# A minibinder against an MmcQ/YjbR family DNA-binding protein

The surface covered by the binder lies mainly on two helical stretches of the target, an MmcQ/YjbR family DNA-binding protein from Chloroflexota. A phenylalanine, a methionine and a leucine form a nonpolar patch there, bordered by polar and charged side chains.

Target sequence: MSVLSIDDLREMCSALPRVTSDFPFDADTLVFRIHGKIFALMSVNPRGAPPSITLKCEPTFAEMLRSTYDAVTPGYHMNKRHWNSVVVDGTIPPPEIEDMIDHAYRQVLKSLPKSIRES

The binder is an 86-residue minibinder that meets this surface with its first two helices and the loop between them.

Starting sequence: EEISRKEVNDYYEMAKEIVGKESKMMSVKWLLFMIEKFLESGKKFLKEAEATLKYLEEFIKKNGIKLSEKEKERLKNIREKIKKLR

Computed backbone of the complex, before any changes:
């Protein structure tokens, strides 16, 4: 049973269609985008802490996730209504982490104009 | 503590997305959460809670889902609360 690493999380996000990434805030905060819009961000240097990823989330789904998992909390520097921070410490099964990443991607994707979504 | 009609509609819209696109276990967790939210308002959304519970039970059966002990307990508590409110 493998525990998801920072590299695993980066790969999961980068493998999604048309994803770009950059460090817009500081050298440690990696941001993942589709067509310029952020859907995920993470620290690449957690300094001994478990990996953590902050994900875009529909508000009602965000509420459910926070009520279900101790490892899920409101996004720290993001709109708390639309963002969750997820600690990847092994308490949430990897397939469910993948579901949360896919959800974040789809939330941002569907906010884009149809012509852009399809290009 | 009372949810609004708008929030009920938002829950149904999210259910369409989750049940069609997320894992089956995430779908179960979402549906349980919906029912629990509907029941927070007493009888106001009781019919919605009952309909969602029927859907959840059919979903579990159709997909051969094995619930965790925590999920079994949540389901038991939901059934008891509905019985009290009838």
């Amino acid at each position: 049973m493998s525990v998801l690493s920072i590299d695993d999380l980066r790969e999961m996000c980068s493998a999604l269609p048309r994803v770009t990434s950059d460090f817009p805030f500081d050298a440690d905060t990696l941001v993942f985008r589709i067509h310029g819009k952020i859907f995920a961000l993470m620290s690449v240097n957690p300094r001994g802490a478990p990996p953590s990823i902050t994900l875009k989330c529909e508000p009602t789904f965000a509420e459910m996730l926070r009520s279900t998992y101790d490892a899920v909390t409101p996004g720290y520097h993001m709109n708390k209504r639309h963002w969750n921070s997820v600690v990847v410490d092994g308490t949430i099964p990897p397939p469910e982490i993948e579901d949360m990443i896919d959800h974040a991607y789809r939330q941002v994707l569907k906010s884009l104009p149809k012509s852009i979504r399809e290009s | 503590e009372e949810i609004s009609r708008k929030e009920v509609n938002d829950y149904y819209e999210m259910a369409k997305e989750i049940v069609g696109k997320e894992s089956k276990m995430m779908s179960v967790k979402w549906l349980l959460f919906m029912i629990e939210k509907f029941l927070e308002s007493g009888k106001k959304f009781l019919k919605e809670a009952e309909a969602t519970l029927k859907y959840l039970e059919e979903f579990i059966k159709k997909n051969g889902i094995k619930l965790s002990e925590k999920e079994k307990e949540r389901l038991k508590n939901i059934r008891e609360k509905i019985k009290k409110l009838r």

Every structure and binding outcome described here is a computed prediction, and nothing has been measured. Each variant is made from the best design so far and compared with it.

1. The E17N mutation is predicted to hurt binding. In the binder's first helix, E17 forms a hydrogen bond to target Q107 and a salt bridge with target K110. Asparagine is shorter and uncharged, so it probably loses both reach and electrostatic attraction, although the variant cannot be placed on the target reliably enough to tell. E17 stays.

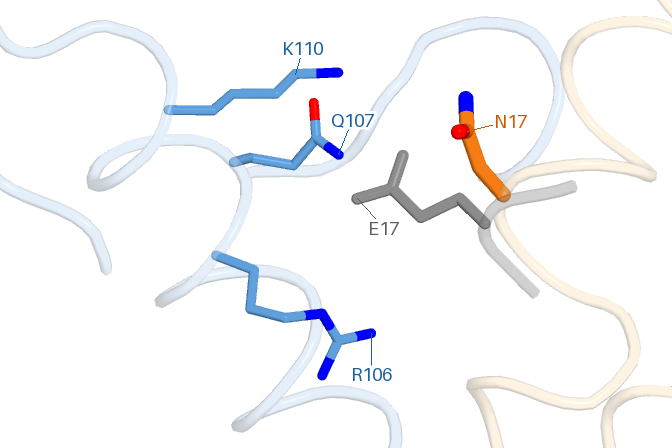
Close-up of E17N with target R106, Q107 and K110, showing the old side chain in gray, the new one in orange and target residues in blue. Throughout, dashed lines are the polar contacts of just the one model drawn; a bond that most other predictions lack is treated as absent in the text.

2. Against the best design so far, M26L is predicted to leave binding about the same. Binder M26, in the second helix, rests against target F61, L65 and E96. Leucine keeps F61 and E96 and trades L65 for D99, while binder M25 gains contact with target P93. One medium-sized nonpolar side chain seems to stand in for another, and the mutation is not carried forward.

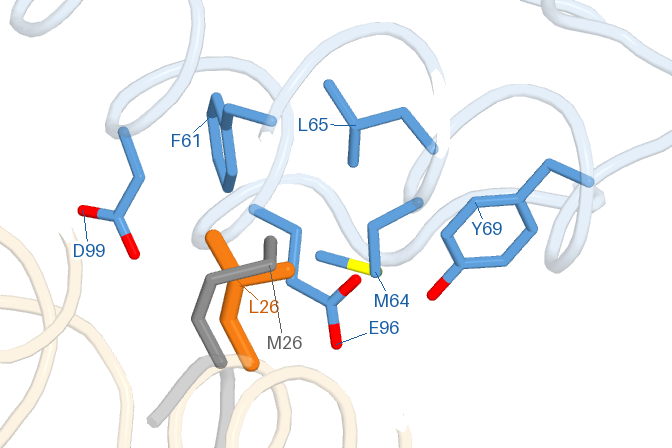
M26L with target F61, M64, L65, Y69, E96 and D99.

3. E17L and S23N together are expected to lower affinity for the target. Leucine cannot make the polar contacts of binder E17 with target Q107 and K110, and asparagine may disturb the hydrogen bond from S23, in the binder's loop, to target D99. The new binding geometry is uncertain. Since replacing E17 alone is already unfavorable, S23N cannot be judged from this pair. Neither is kept.

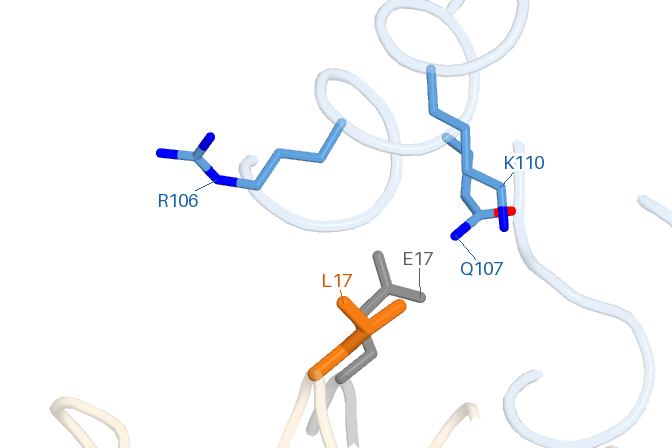
E17L with target R106, Q107 and K110.

4. With K37N, predicted binding deteriorates sharply. K37, in the binder's second helix, forms a salt bridge with target E63, and asparagine has neither the charge nor the length to reproduce it. No dependable arrangement of the complex emerges, but so large an effect from one mutation suggests that this ion pair helps hold the helix in position. K37 stays.

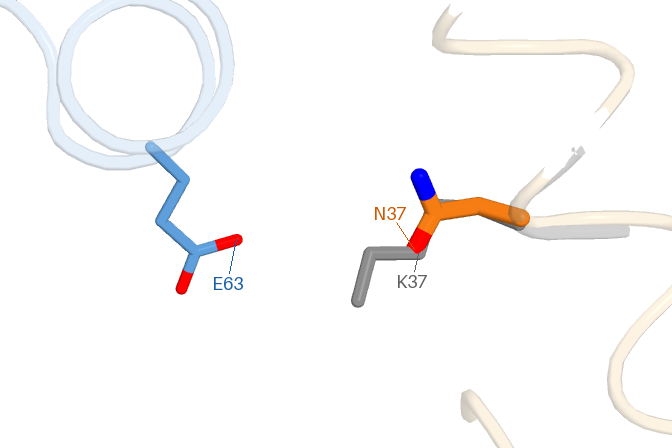
K37N with target E63.

5. What K29W does to this binder is lower its predicted affinity greatly. Binder K29, also in the second helix, hydrogen-bonds to target Y69 and pairs with the negative charge of target E96. Tryptophan removes the positive charge and adds a large, rigid ring. Either could be responsible, since the position of the mutant on the target is unresolved. The starting design remains the best so far.

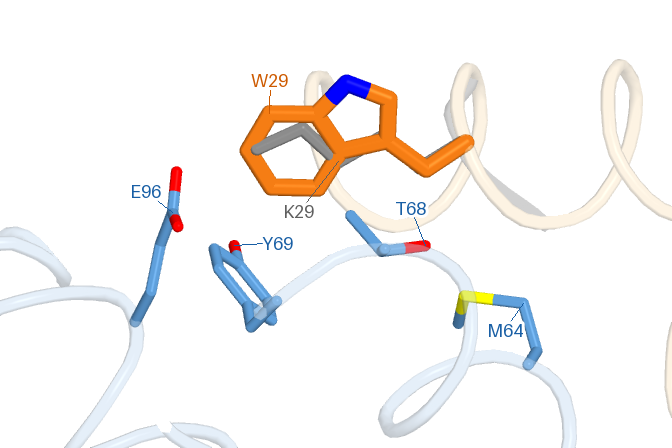
K29W with target M64, T68, Y69 and E96.

6. In the computed comparison, M26L, W30F and F33V together weaken binding severely. These second-helix residues cover much of the nonpolar patch: M26 touches target F61, L65 and E96, W30 lies on target T60, F61 and M64, and F33 meets target E63 and M64. The variant has no trustworthy placement. M26L alone is tolerated, which points to lost packing from the smaller side chains at 30 and 33, without distinguishing between them. None is kept.

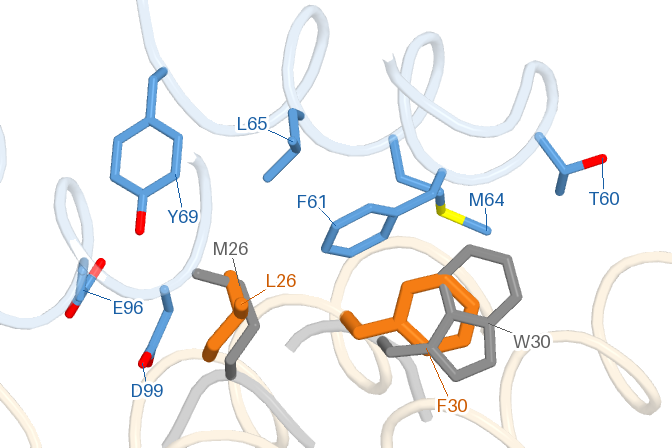
M26L and W30F with target T60, F61, M64, L65 and E96 among the residues drawn.

7. The W30Y mutation is predicted to help binding. Tyrosine at this second-helix position preserves the tryptophan's packing against target T60, F61 and M64 and adds a hydrogen bond to T60. The likely advantage is a match to a mixed surface, with an aromatic ring for the nonpolar side chains and a hydroxyl for the threonine. This variant becomes the best design so far.

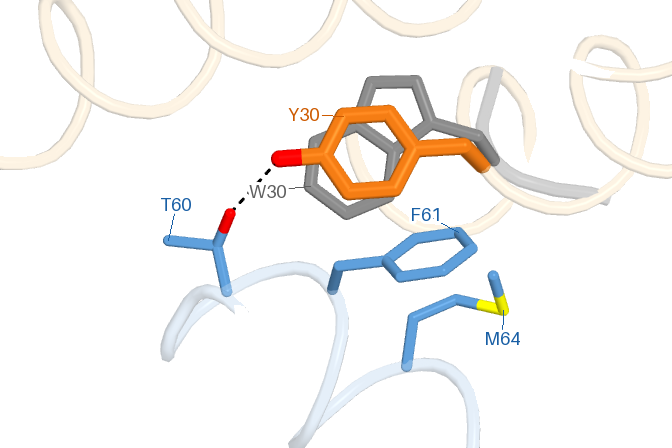
W30Y with target T60, F61 and M64.

8. Against that design, K21Q, F33N and K37H are predicted to make a far poorer binder. K21, in the binder's first helix, lies against target R106 despite their like charges, so glutamine might ease some repulsion. However, F33N removes the ring that covers target E63 and M64, and the mostly neutral histidine is a poor substitute for K37 in the salt bridge to E63. The new contacts cannot be established, though the result agrees with that of K37N. All three are dropped.

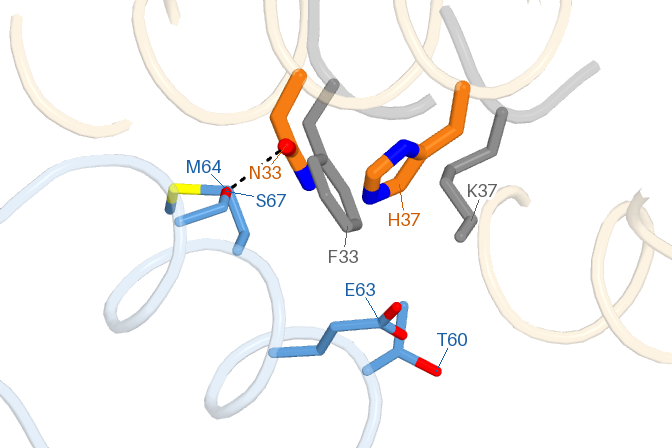
F33N and K37H with target T60, E63, M64 and S67.

9. M26L, now in the binder carrying Y30, is expected to leave affinity essentially intact. Methionine contacts target F61, L65 and E96, whereas leucine here contacts E96 and D99. Losing F61 and L65 at little apparent cost suggests some latitude in how this side chain sits. The best design so far retains M26.

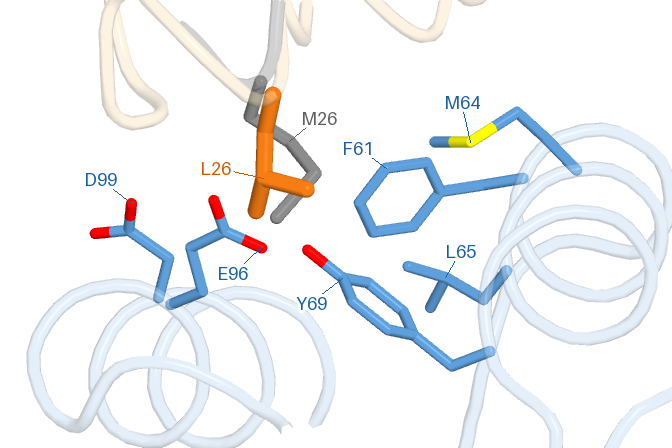
M26L with target F61, M64, L65, Y69, E96 and D99.

10. With I18L and M25G, modelled binding improves. Binder position 18, in the first helix, packs against target F61 before and after, while position 25, in the second, has no persistent target contact in either form. Leucine branches farther from the backbone than isoleucine and may fit the ring or the helix more comfortably, but the contacts do not explain the gain or assign it to either mutation. Both are carried forward.

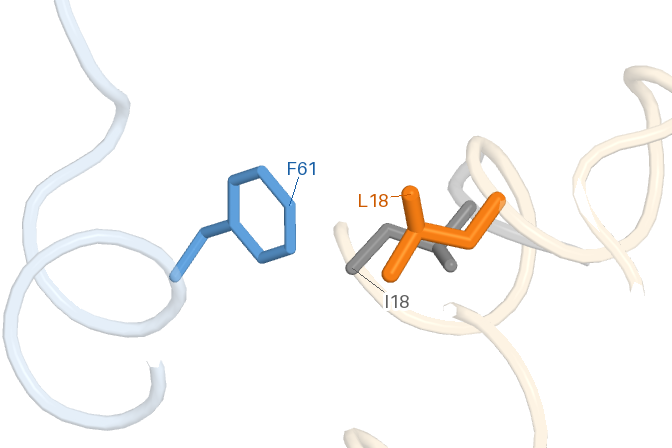
I18L with target F61.

11. The joint effect of E1M, M26L and E58D on the binder is to raise its predicted affinity. Binder positions 1, at the amino terminus, and 58, in the third helix, make no lasting target contact before or after. L26 keeps target F61 and E96 and exchanges L65 for D99, and binder E17 gains a hydrogen bond to target H103. That bond may contribute, but no single mutation can be credited, particularly as M26L alone is neutral in earlier backgrounds. All three join the best design so far.

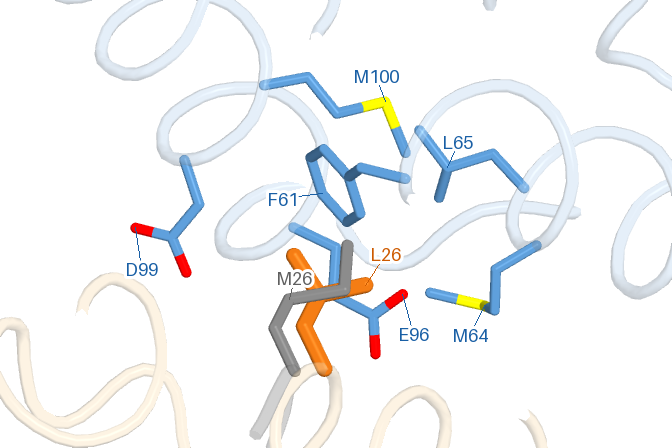
M26L with target F61, M64, L65, E96, D99 and M100.

12. By computation, K29W with K37Y weakens binding greatly. Binder K29 now lies along target M64 and T68 while pairing with E96, and binder K37 still pairs with target E63. Aromatic replacements strip these positive charges from the second helix, and no convincing binding mode is found. As with the single mutations at these sites, the acidic target residues appear to need charged partners. Both lysines stay.

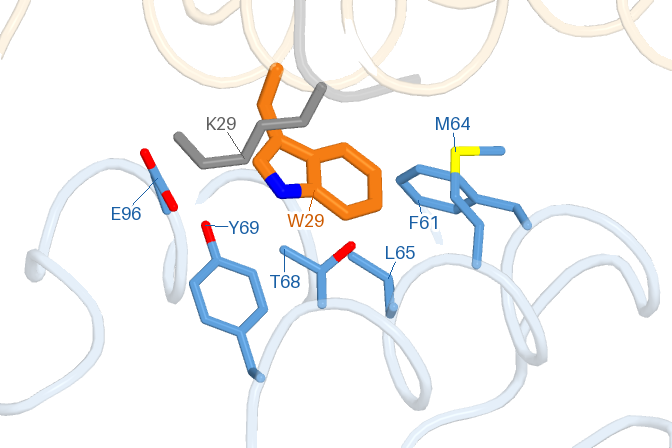
K29W with target F61, M64, L65, T68, Y69 and E96.

13. Relative to the best design so far, L26N and F33Y are predicted to give a much poorer binder. Y33 keeps the packing on target E63 and M64, reaches S67 and hydrogen-bonds to E63. N26, however, only grazes target M64 and the leucine's former partners, F61, E96 and D99. Elsewhere, binder E17 loses its hydrogen bond to target H103, and binder K21 and K37 lose their salt bridges to target D102 and E63, respectively. Poor packing at 26 or competition between Y33 and K37 for E63 could be at fault. Neither mutation is kept.

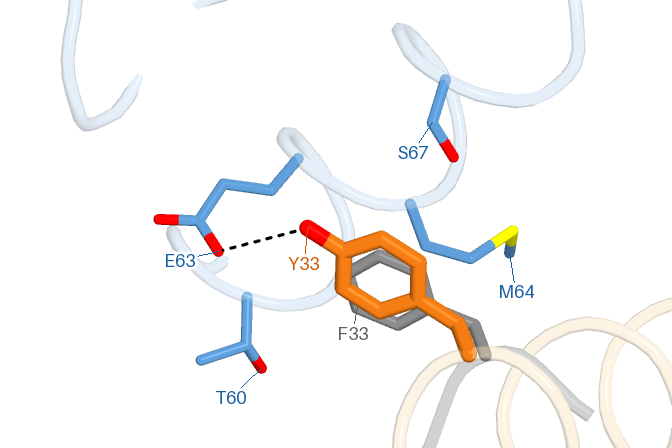
F33Y with target T60, E63, M64 and S67.

14. Y11F, L26S and Y30M in the binder are expected to lower affinity substantially. In the first helix, F11 touches target T60 as the tyrosine does. S26 gives up the leucine's packing for a hydrogen bond to target D99, and M30 still covers target T60, F61 and M64 but lacks the hydrogen bond to T60. Binder F33 gains contact with target S67. The losses at 26 and 30 plausibly outweigh these additions, though their shares are unknown. The variant is set aside.

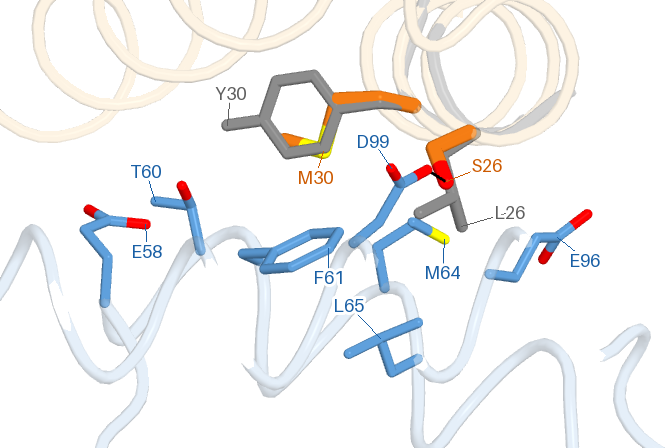
Y30M and L26S with target E58, T60, F61, M64, L65, E96 and D99.

15. With D10G, L26V and K37M, computed binding deteriorates steeply. Binder D10 only brushes target E58, and glycine loses that contact and may loosen the first helix. V26 retains target F61 and E96 but not D99, M37 forfeits the salt bridge to target E63 without finding another stable partner, and binder E17 loses its bond to target H103. Given K37N, the missing charge is a likely contributor, although it is not isolated here. None is carried forward.

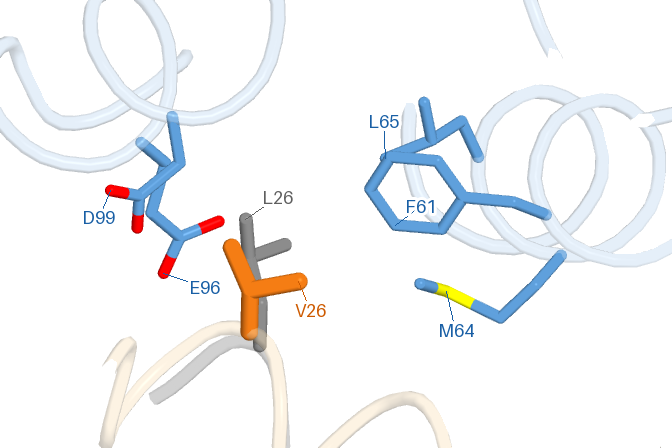
L26V with target F61, M64, L65, E96 and D99.

16. The effect of M14Y is a large drop in predicted affinity. M14, in the binder's first helix, fits against target E58, F61 and H103. Tyrosine keeps these neighbors and hydrogen-bonds to H103, while binder Y11 gains a hydrogen bond to target E63. Yet binder E17 loses its own bond to H103, and binder K21 its salt bridge to target D102. The rigid ring may shift the helix where flexible methionine adapts, so that new hydrogen bonds come at the expense of existing interactions. M14 stays.

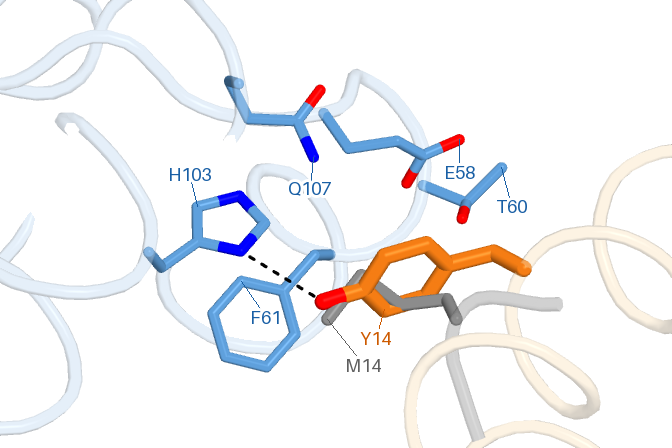
M14Y with target E58, T60, F61, H103 and Q107.

The best design overall is variant 11, which carries E1M, I18L, M25G, M26L, W30Y and E58D. It is predicted to bind far better than the starting design, and its interface is modelled with confidence.

Final sequence: MEISRKEVNDYYEMAKELVGKESKGLSVKYLLFMIEKFLESGKKFLKEAEATLKYLEDFIKKNGIKLSEKEKERLKNIREKIKKLR

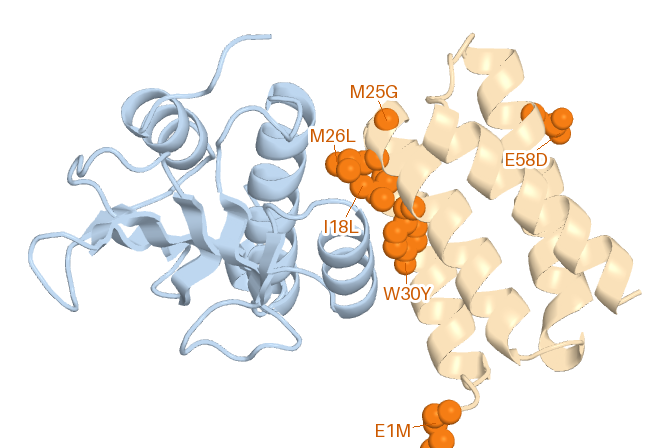
The whole final complex, with the target in pale blue, the binder in pale orange and the side chains that differ from the start as orange spheres.

The predictions favor a binder that covers target F61 and M64 with well-fitted nonpolar side chains. Binder M14, L18 and L26 gather around F61, F33 lies over M64, and Y30 spans both. Tyrosine is preferred to tryptophan at 30, probably because it also hydrogen-bonds to target T60, against which binder Y11 rests. Position 14 favors methionine over tyrosine. Position 26 accepts methionine or leucine, whereas smaller or polar residues there appear only in combinations that fare badly.

Around this center, the predictions favor complementary charges and polar partners. The clearest cases are binder K29 and K37, facing target E96 and E63, followed by binder E17, which reaches target H103 in the final design. Binder K21 and S23 add links to target D102 and D99, though neither is tested alone. The changes to avoid are neutralizing positions 17, 29 or 37, shrinking the aromatic cover at 30 and 33, and gaining a hydrogen bond at the price of existing packing or salt bridges.